The target is an ASCH domain-containing protein from Enterobacteriaceae, possibly a single domain of it.

Target sequence: MSDLKSYWQDKYPSAFCWSFGDSPELADELAALVVAGKKRGTCGSLASYQQELLPVTPGAYHIVLDGKGKAVCVIRTLALRLIRFNEMNAELAALEGEGDLSLAYWQSAHQAFFEREGTWAPDMELVYEEFAVIEVA

Starting binder, a 116-residue nanobody: QLQLVESGGGLVQAGGSMRLSCAASGSIADYVMGWHRQAPGKQRELVAAISNGRTNYDDSVKGRFTISRDNTKNTVYLQMNSLKVEDTAVYYCARQERRYSSKFYWGQGTQVTVSS

Predicted complex (target, then binder):
């Protein structure tokens, strides 16, 4: 599927191309979880969301890229919610599909992520996104 | 490493026009590209953004500025018409490739000065 990105850009003309995470390795891992059906949620700091050039909105299509920039799936944003890091619950944490799906794993991984981003605080506000997978490679 | 190089800035009279260019050392087609500006003593602010099928403009420039791109030249443009003294700033080109990240690739900036 050497030109799948172009095919999906034509089919979904307003879709953005994106990678999850903050490194090629994490982008590979998170994209694989989406393709495997394990990941249906994602989040980021409210601070970072407010700085996005074209913020995500419900109903938007996105082309997910792996760590090499290769398109692997199309997702559609279903919902956005505001939630604090310390108010995260096990259900929403599991929907992100990481590790053993536990809240404890989610808390550890995301604290590390937000520390690398420079936004970490235990009561920080997050934008939590739920999405559906529309197509896979 | 992606490099973004802005050009086209300078001195212009109020009411005049100017076109900025941002040449990228890599592909821009798959990314959200933007122009920001920073006036003296102010924070850097978004002016315009473009992706496949979508644009966004700060209210202060709607109807006067147009963002566009040429994917074959890896270049983003900002056409600025009906310039006002308030548009005086350093203009920066930016690329965002990840969702929920505050990290951008930035150019070095080009000065636009609008005289009365």
């Amino acid at each position: 599927m050497s030109d799948l990105k172009s095919y999906w850009q034509d089919k979904y003309p307003s879709a953005f191309c994106w990678s999850f995470g903050d490194s090629p390795e994490l982008a590979d891992e998170l994209a694989a979880l989406v393709v495997a059906g394990k990941k249906r949620g994602t989040c980021g700091s409210l601070a970072s969301y407010q700085q996005e050039l074209l913020p995500v909105t419900p109903g938007a299509y996105h082309i997910v890229l792996d760590g090499k920039g290769k398109a692997v799936c199309v997702i559609r944003t279903l919902a956005l919610r505001l939630i604090r890091f310390n108010e995260m619950n096990a259900e929403l944490a599991a929907l992100e599909g990481e590790g053993d799906l536990s809240l404890a794993y989610w808390q550890s991984a995301h604290q590390a992520f937000f520390e690398r981003e420079g936004t970490w605080a235990p009561d920080m506000e997050l934008v939590y996104e739920e999405f559906a997978v529309i197509e896979v490679a | 490493q992606l490099q973004l190089v802005e050009s086209g800035g300078g001195l212009v009279q109020a009411g005049g026009s100017m076109r900025l260019s941002c040449a990228a050392s890599g592909s821009i087609a798959d990314y959200v590209m933007g122009w920001h500006r920073q006036a003296p003593g102010k924070q850097r602010e978004l002016v315009a953004a473009i992706s496949n099928g979508r644009t966004n403009y700060d209210d202060s420039v709607k109807g006067r500025f147009t963002i566009s791109r040429d994917n074959t030249k890896n270049t983003v443009y900002l056409q600025m018409n009906s310039l006002k003294v308030e548009d005086t700033a350093v203009y920066y080109c930016a690329r965002q490739e990840r969702r929920y990240s505050s990290k951008f690739y930035w150019g070095q900036g080009t000065q636009v000065t609008v005289s009365s």

The site on the target combines strand residues such as Phe16, Trp18 and Glu129, helical residues such as Tyr49, and a loop carrying Glu52, Leu53 and Leu54. Numbering is sequential along each chain. All structures and binding outcomes here are computed, not measured. Each variant is built on and compared with the template, the best design so far, and its changes are carried forward only where stated.

Q: What do N52I and R54Q do in the binder's CDR2 loop?

A: Predicted binding is essentially unchanged. Ile52 rests against target Gln9, which Asn52 only grazes. Gln54 keeps arginine's contact with target Ser14, hydrogen-bonds to its backbone and reaches target Phe16 and Leu54, without net benefit.

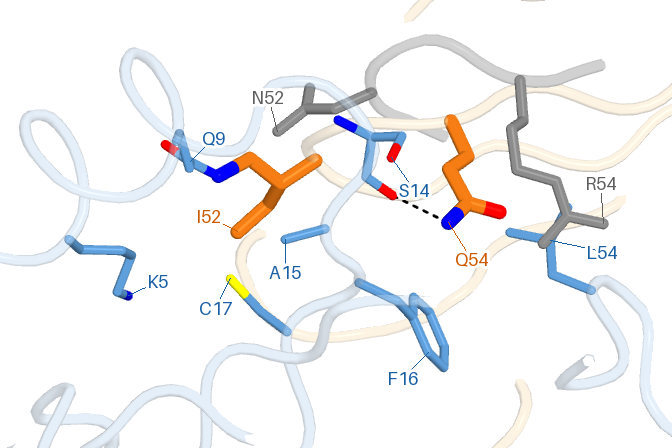
R54Q and N52I near target Gln9, Ser14 and Phe16, with old side chains gray, new ones orange and target residues blue. The close-ups each come from a single predicted structure, whose polar contacts are dashed; the text follows the consensus of the predictions, so the two can differ.

Q: How does Q96F in CDR3 fare?

A: The modelled interface deteriorates sharply. Gln96 lies against target Glu52 and Leu53 and hydrogen-bonds to the Leu53 backbone. A phenyl ring cannot make that bond, which may explain the loss, but this variant's placement is too uncertain to describe its contacts.

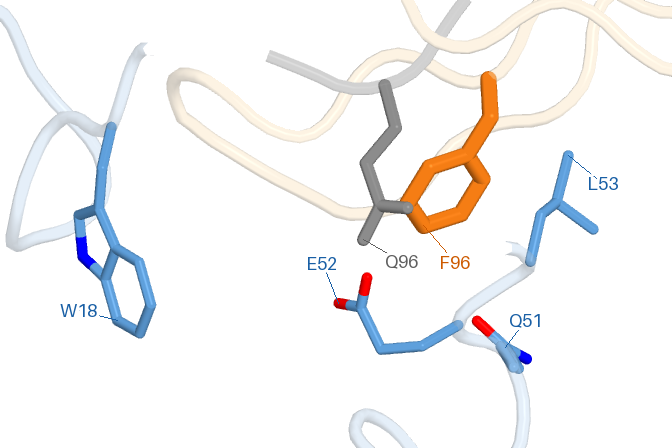
Q96F beside target Trp18, Glu52 and Leu53.

Q: What follows from N52H in CDR2 with S102Y in CDR3?

A: Predicted binding stays about level. His52 settles against target Gln9. Tyr102 trades serine's main-chain hydrogen bond to target Ser48 for packing against target Ala47, Ser48, Gln51 and Glu117, so there appears to be room for a larger residue.

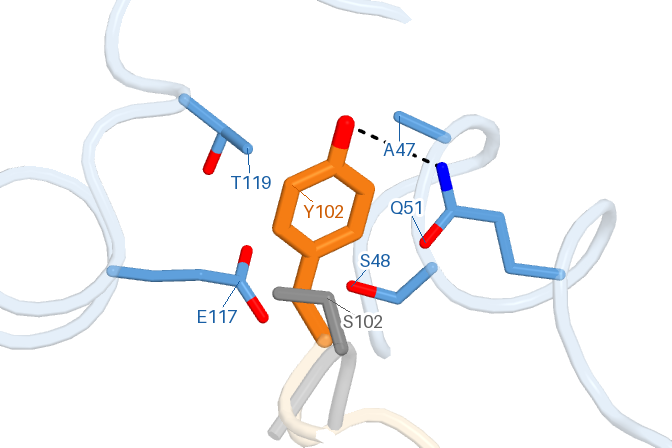
S102Y with target Ala47, Ser48, Gln51 and Glu117.

Q: What about Y100T in CDR3?

A: Predicted binding is reduced. Tyr100 spans target Thr42, Cys43, Gly44, Tyr49, Val56 and Val127 and hydrogen-bonds to Glu129. Threonine retains only the Tyr49 contact and a main-chain bond to target Glu52, and is probably too short to fill this space.

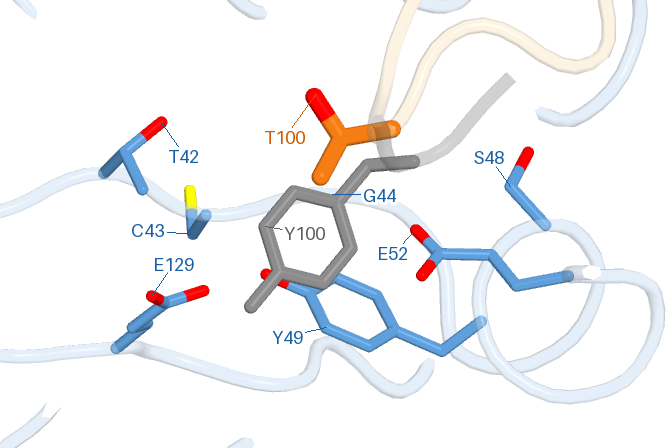
Y100T among target Gly44, Tyr49, Glu52 and Glu129.

Q: What does S51Y do in CDR2?

A: The modelled interface improves, and this variant becomes the template. Like serine, Tyr51 touches target Phe16, but it also hydrogen-bonds to the backbone of target Ala15 and Cys17. The ring probably helps by carrying a hydroxyl to groups beyond serine's reach.

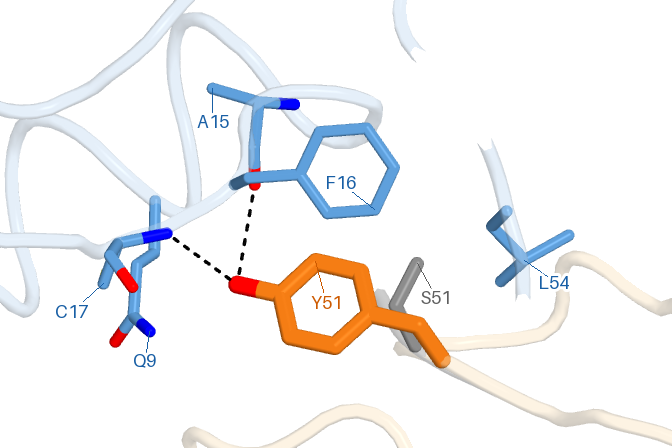
S51Y beside target Ala15, Phe16 and Cys17.

Q: How do G53I in CDR2 and S102L in CDR3 fare together?

A: Predicted binding is greatly improved, and both changes enter the template. Ile53 meets target Pro13, where glycine has no stable contact. Leu102 exchanges serine's main-chain hydrogen bonds for packing against target Ala47, Ser48, Gln51 and Glu117. Burying more nonpolar surface plausibly helps, though neither change can be credited alone.

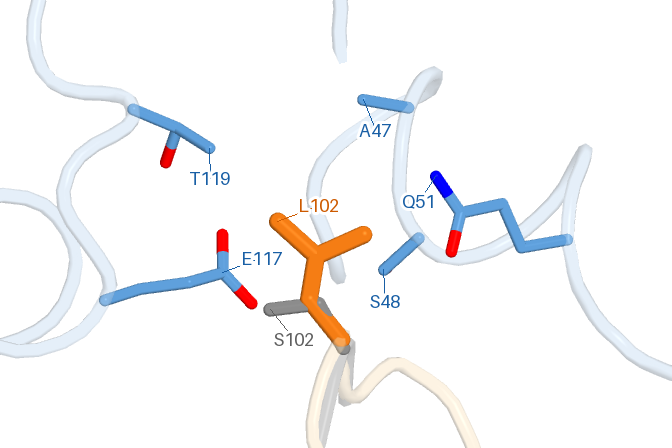
S102L with target Ala47, Ser48, Gln51 and Glu117.

Q: What happens with Y51L and Y100W?

A: The pair is predicted to impair binding severely. Leu51 touches target Phe16 and Leu54 but loses the bond to the Cys17 backbone. Trp100 stays against target Gly44, Tyr49 and Val127 but no longer bonds to Glu129. Both missing hydroxyls may matter.

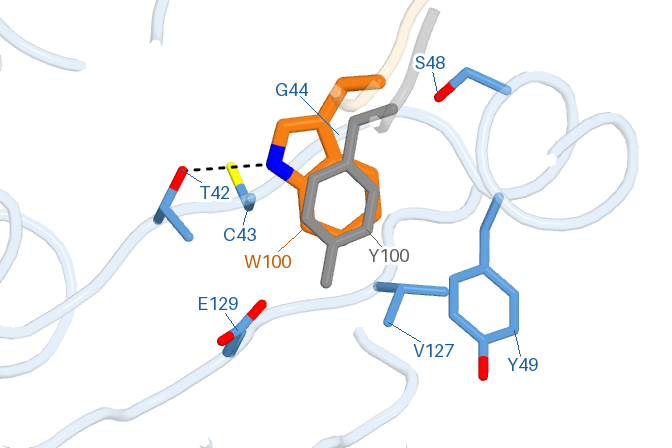
Y100W among target Gly44, Tyr49, Val127 and Glu129.

Q: What is the effect of Q96N and R99M in CDR3?

A: Predicted binding is much reduced. The shorter Asn96 scarcely reaches target Glu52 and Leu53, losing the backbone bond. Met99 still touches target Trp18 but, being uncharged, cannot replace arginine's salt bridge to target Glu129. Either loss could be responsible.

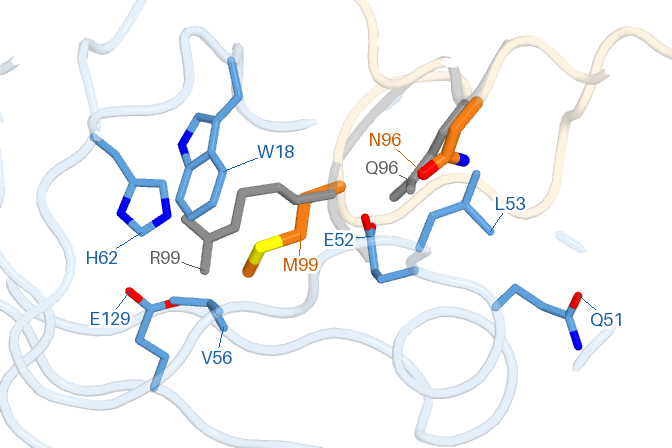
R99M and Q96N near target Trp18, Leu53 and Glu129.

Q: What does Y100W do alone?

A: The modelled interface deteriorates. Tryptophan touches more of the target than tyrosine does, adding Thr42 and Cys43 among others, yet lacks the hydrogen bond to target Glu129. Broader packing apparently cannot make up for it.

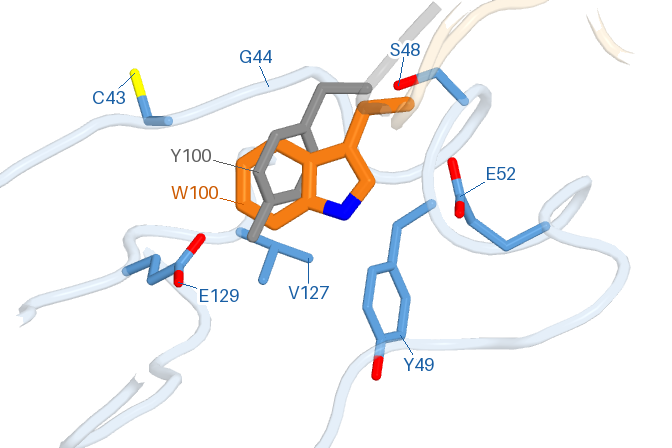
Y100W beside target Cys43, Tyr49 and Glu129.

Q: What about V32P in CDR1 with R54L in CDR2?

A: They are predicted to improve binding, and the template takes both. Pro32 keeps valine's contact with target Leu53 and exchanges target Phe16 and Leu54 for Trp18. Binder Leu54 covers target Ser14 and Phe16 as arginine does, and an uncharged side chain may suit that ring better. The two contributions cannot be separated.

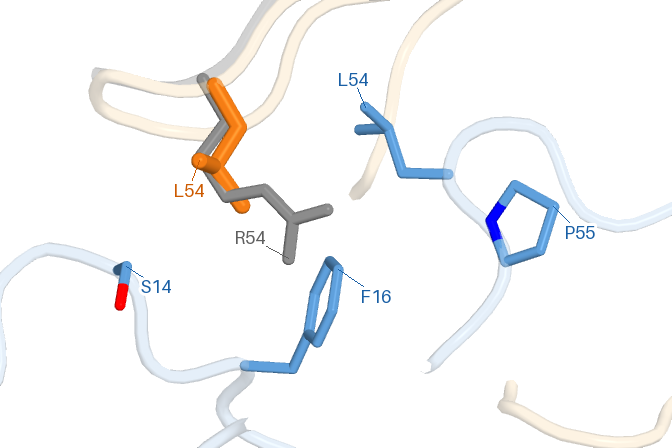
R54L near target Ser14 and Phe16.

Q: How do D30Q in CDR1 and L54Y in CDR2 fare?

A: Predicted binding is reduced. Gln30 makes a hydrogen bond to target Lys5 in place of aspartate's salt bridge. Tyr54 keeps target Ser14 but loses Phe16, while binder Ile53 leaves target Pro13 and Ser14. The loosened CDR2 packing may contribute.

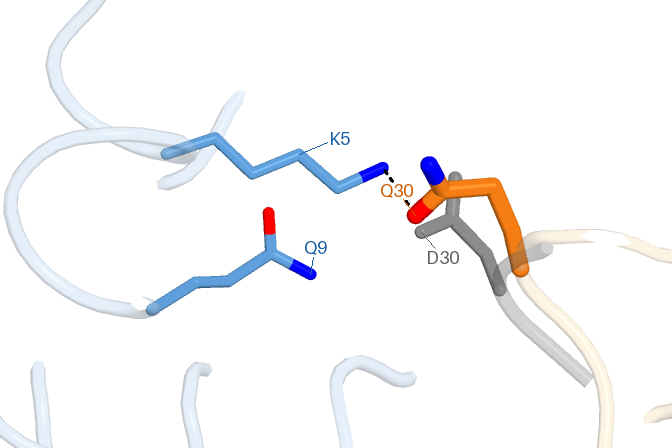
D30Q with target Lys5 and Gln9.

Q: What does E97T do in CDR3?

A: It is predicted to impair binding. Both residues merely brush target Trp18, so their own contacts do not explain this. Binder Tyr100 loses target Val127 and binder Leu102 loses target Gln51, suggesting an indirect effect on the loop's shape.

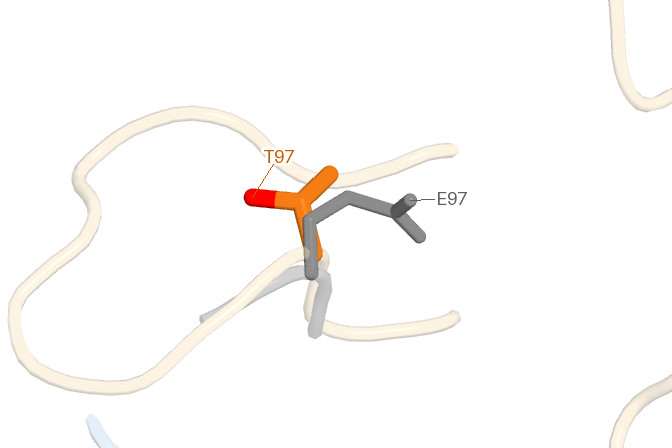
E97T, with no target residue near enough to be drawn.

Q: What follows from R98H and S101Q in CDR3?

A: Predicted binding is about the same. His98 gives up arginine's contact with target Asp22 and its bond to the target Gly21 backbone. Gln101, replacing a serine that hardly meets the target, picks up both, so the changes may offset each other.

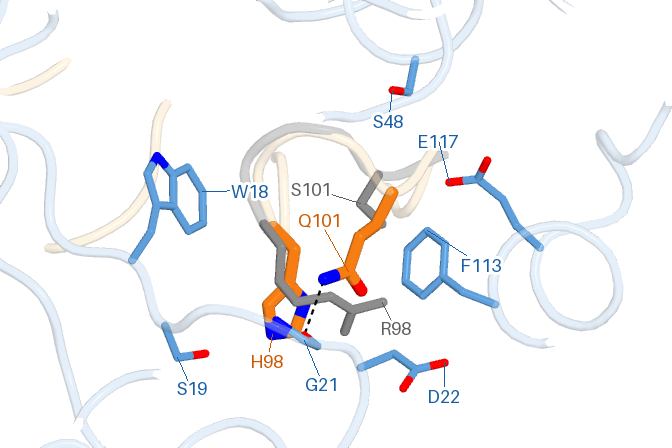
S101Q and R98H near target Trp18, Gly21, Asp22 and Phe113.

Q: What happens with R99I and F104W in CDR3?

A: The modelled interface deteriorates greatly. Ile99 rests on target Phe16 and Trp18, without arginine's salt bridge to Glu129 or hydrogen bond to His62. Trp104 preserves phenylalanine's packing on target Gln51 and Leu53 and adds a bond to Gln51. The lost arginine interactions are a plausible cause, though not an isolated one.

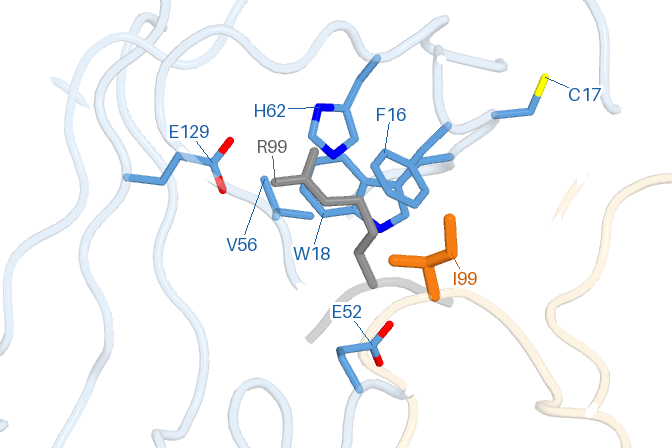
R99I among target Phe16, Trp18, His62 and Glu129.

Q: What is the effect of D30W with L54S?

A: Predicted binding holds roughly steady. Trp30 replaces the salt bridge with packing on target Lys5, Ser6 and Gln9. Ser54 gives up leucine's packing but hydrogen-bonds to target Ser14. Gains and losses may balance.

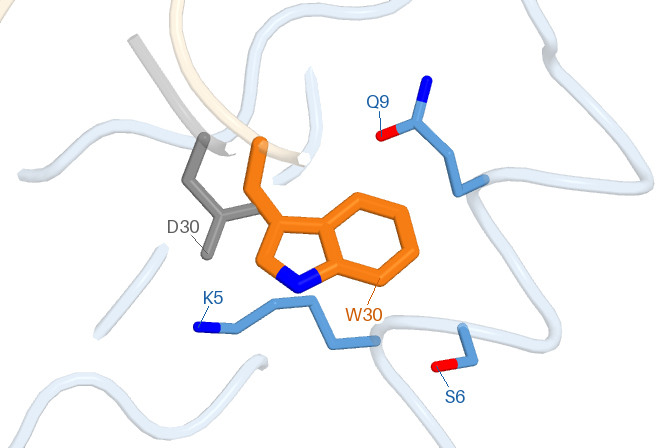
D30W beside target Lys5, Ser6 and Gln9.

Q: How do R99F and S101Y fare?

A: Predicted binding is sharply reduced, and the binder shifts on the target. Phe99 lies against target Leu65 and Gly69 instead of arginine's partners Trp18, His62 and Glu129. Tyr101, like serine, makes only glancing contact. Losing the salt bridge may unseat CDR3, although the added bulk at 101 could contribute.

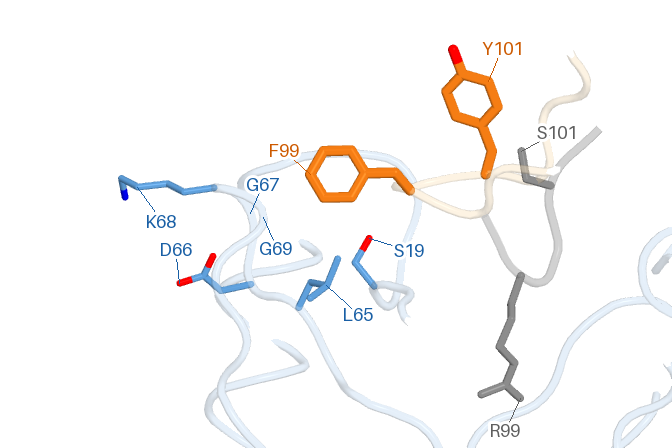
R99F and S101Y near target Leu65 and Gly69, with the old binder laid onto the new pose.

The best design carries V32P, S51Y, G53I, R54L and S102L. Its predicted binding is greatly improved over the start, and its interface is modelled with confidence.

Final binder: QLQLVESGGGLVQAGGSMRLSCAASGSIADYPMGWHRQAPGKQRELVAAIYNILTNYDDSVKGRFTISRDNTKNTVYLQMNSLKVEDTAVYYCARQERRYSLKFYWGQGTQVTVSS

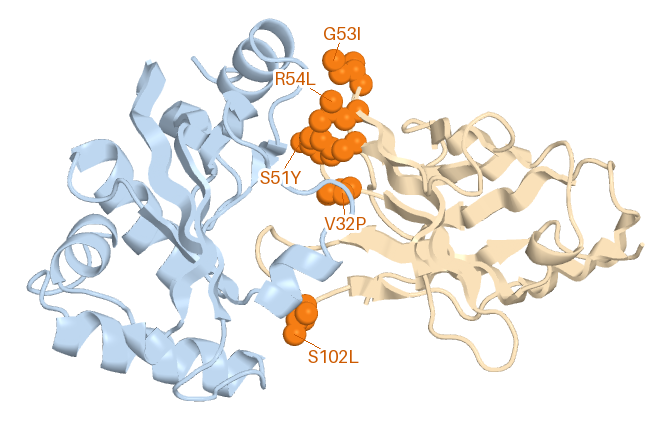
The final complex, with the target pale blue, the binder pale orange and side chains that differ from the start as orange spheres.

The predictions favor a binder anchored by specific polar contacts in CDR3: glutamine at 96 to reach the target Leu53 backbone, arginine at 99 to pair with target Glu129, and tyrosine at 100 to pack against target Tyr49 while bonding to that same glutamate. In CDR2 they favor tyrosine at 51, which reaches the target Cys17 backbone.

Around these anchors, the models favor nonpolar packing from binder Ile53 with Leu102 and Pro32 with Leu54, each supported only as a pair. Binder positions 30, 52, 54, 98 and 101 accept some paired changes without gain. The predictions argue against hydrophobic replacements for Arg99, a shorter or aromatic residue at 96, threonine or tryptophan at 100, and treating Glu97 as dispensable because it hardly meets the target.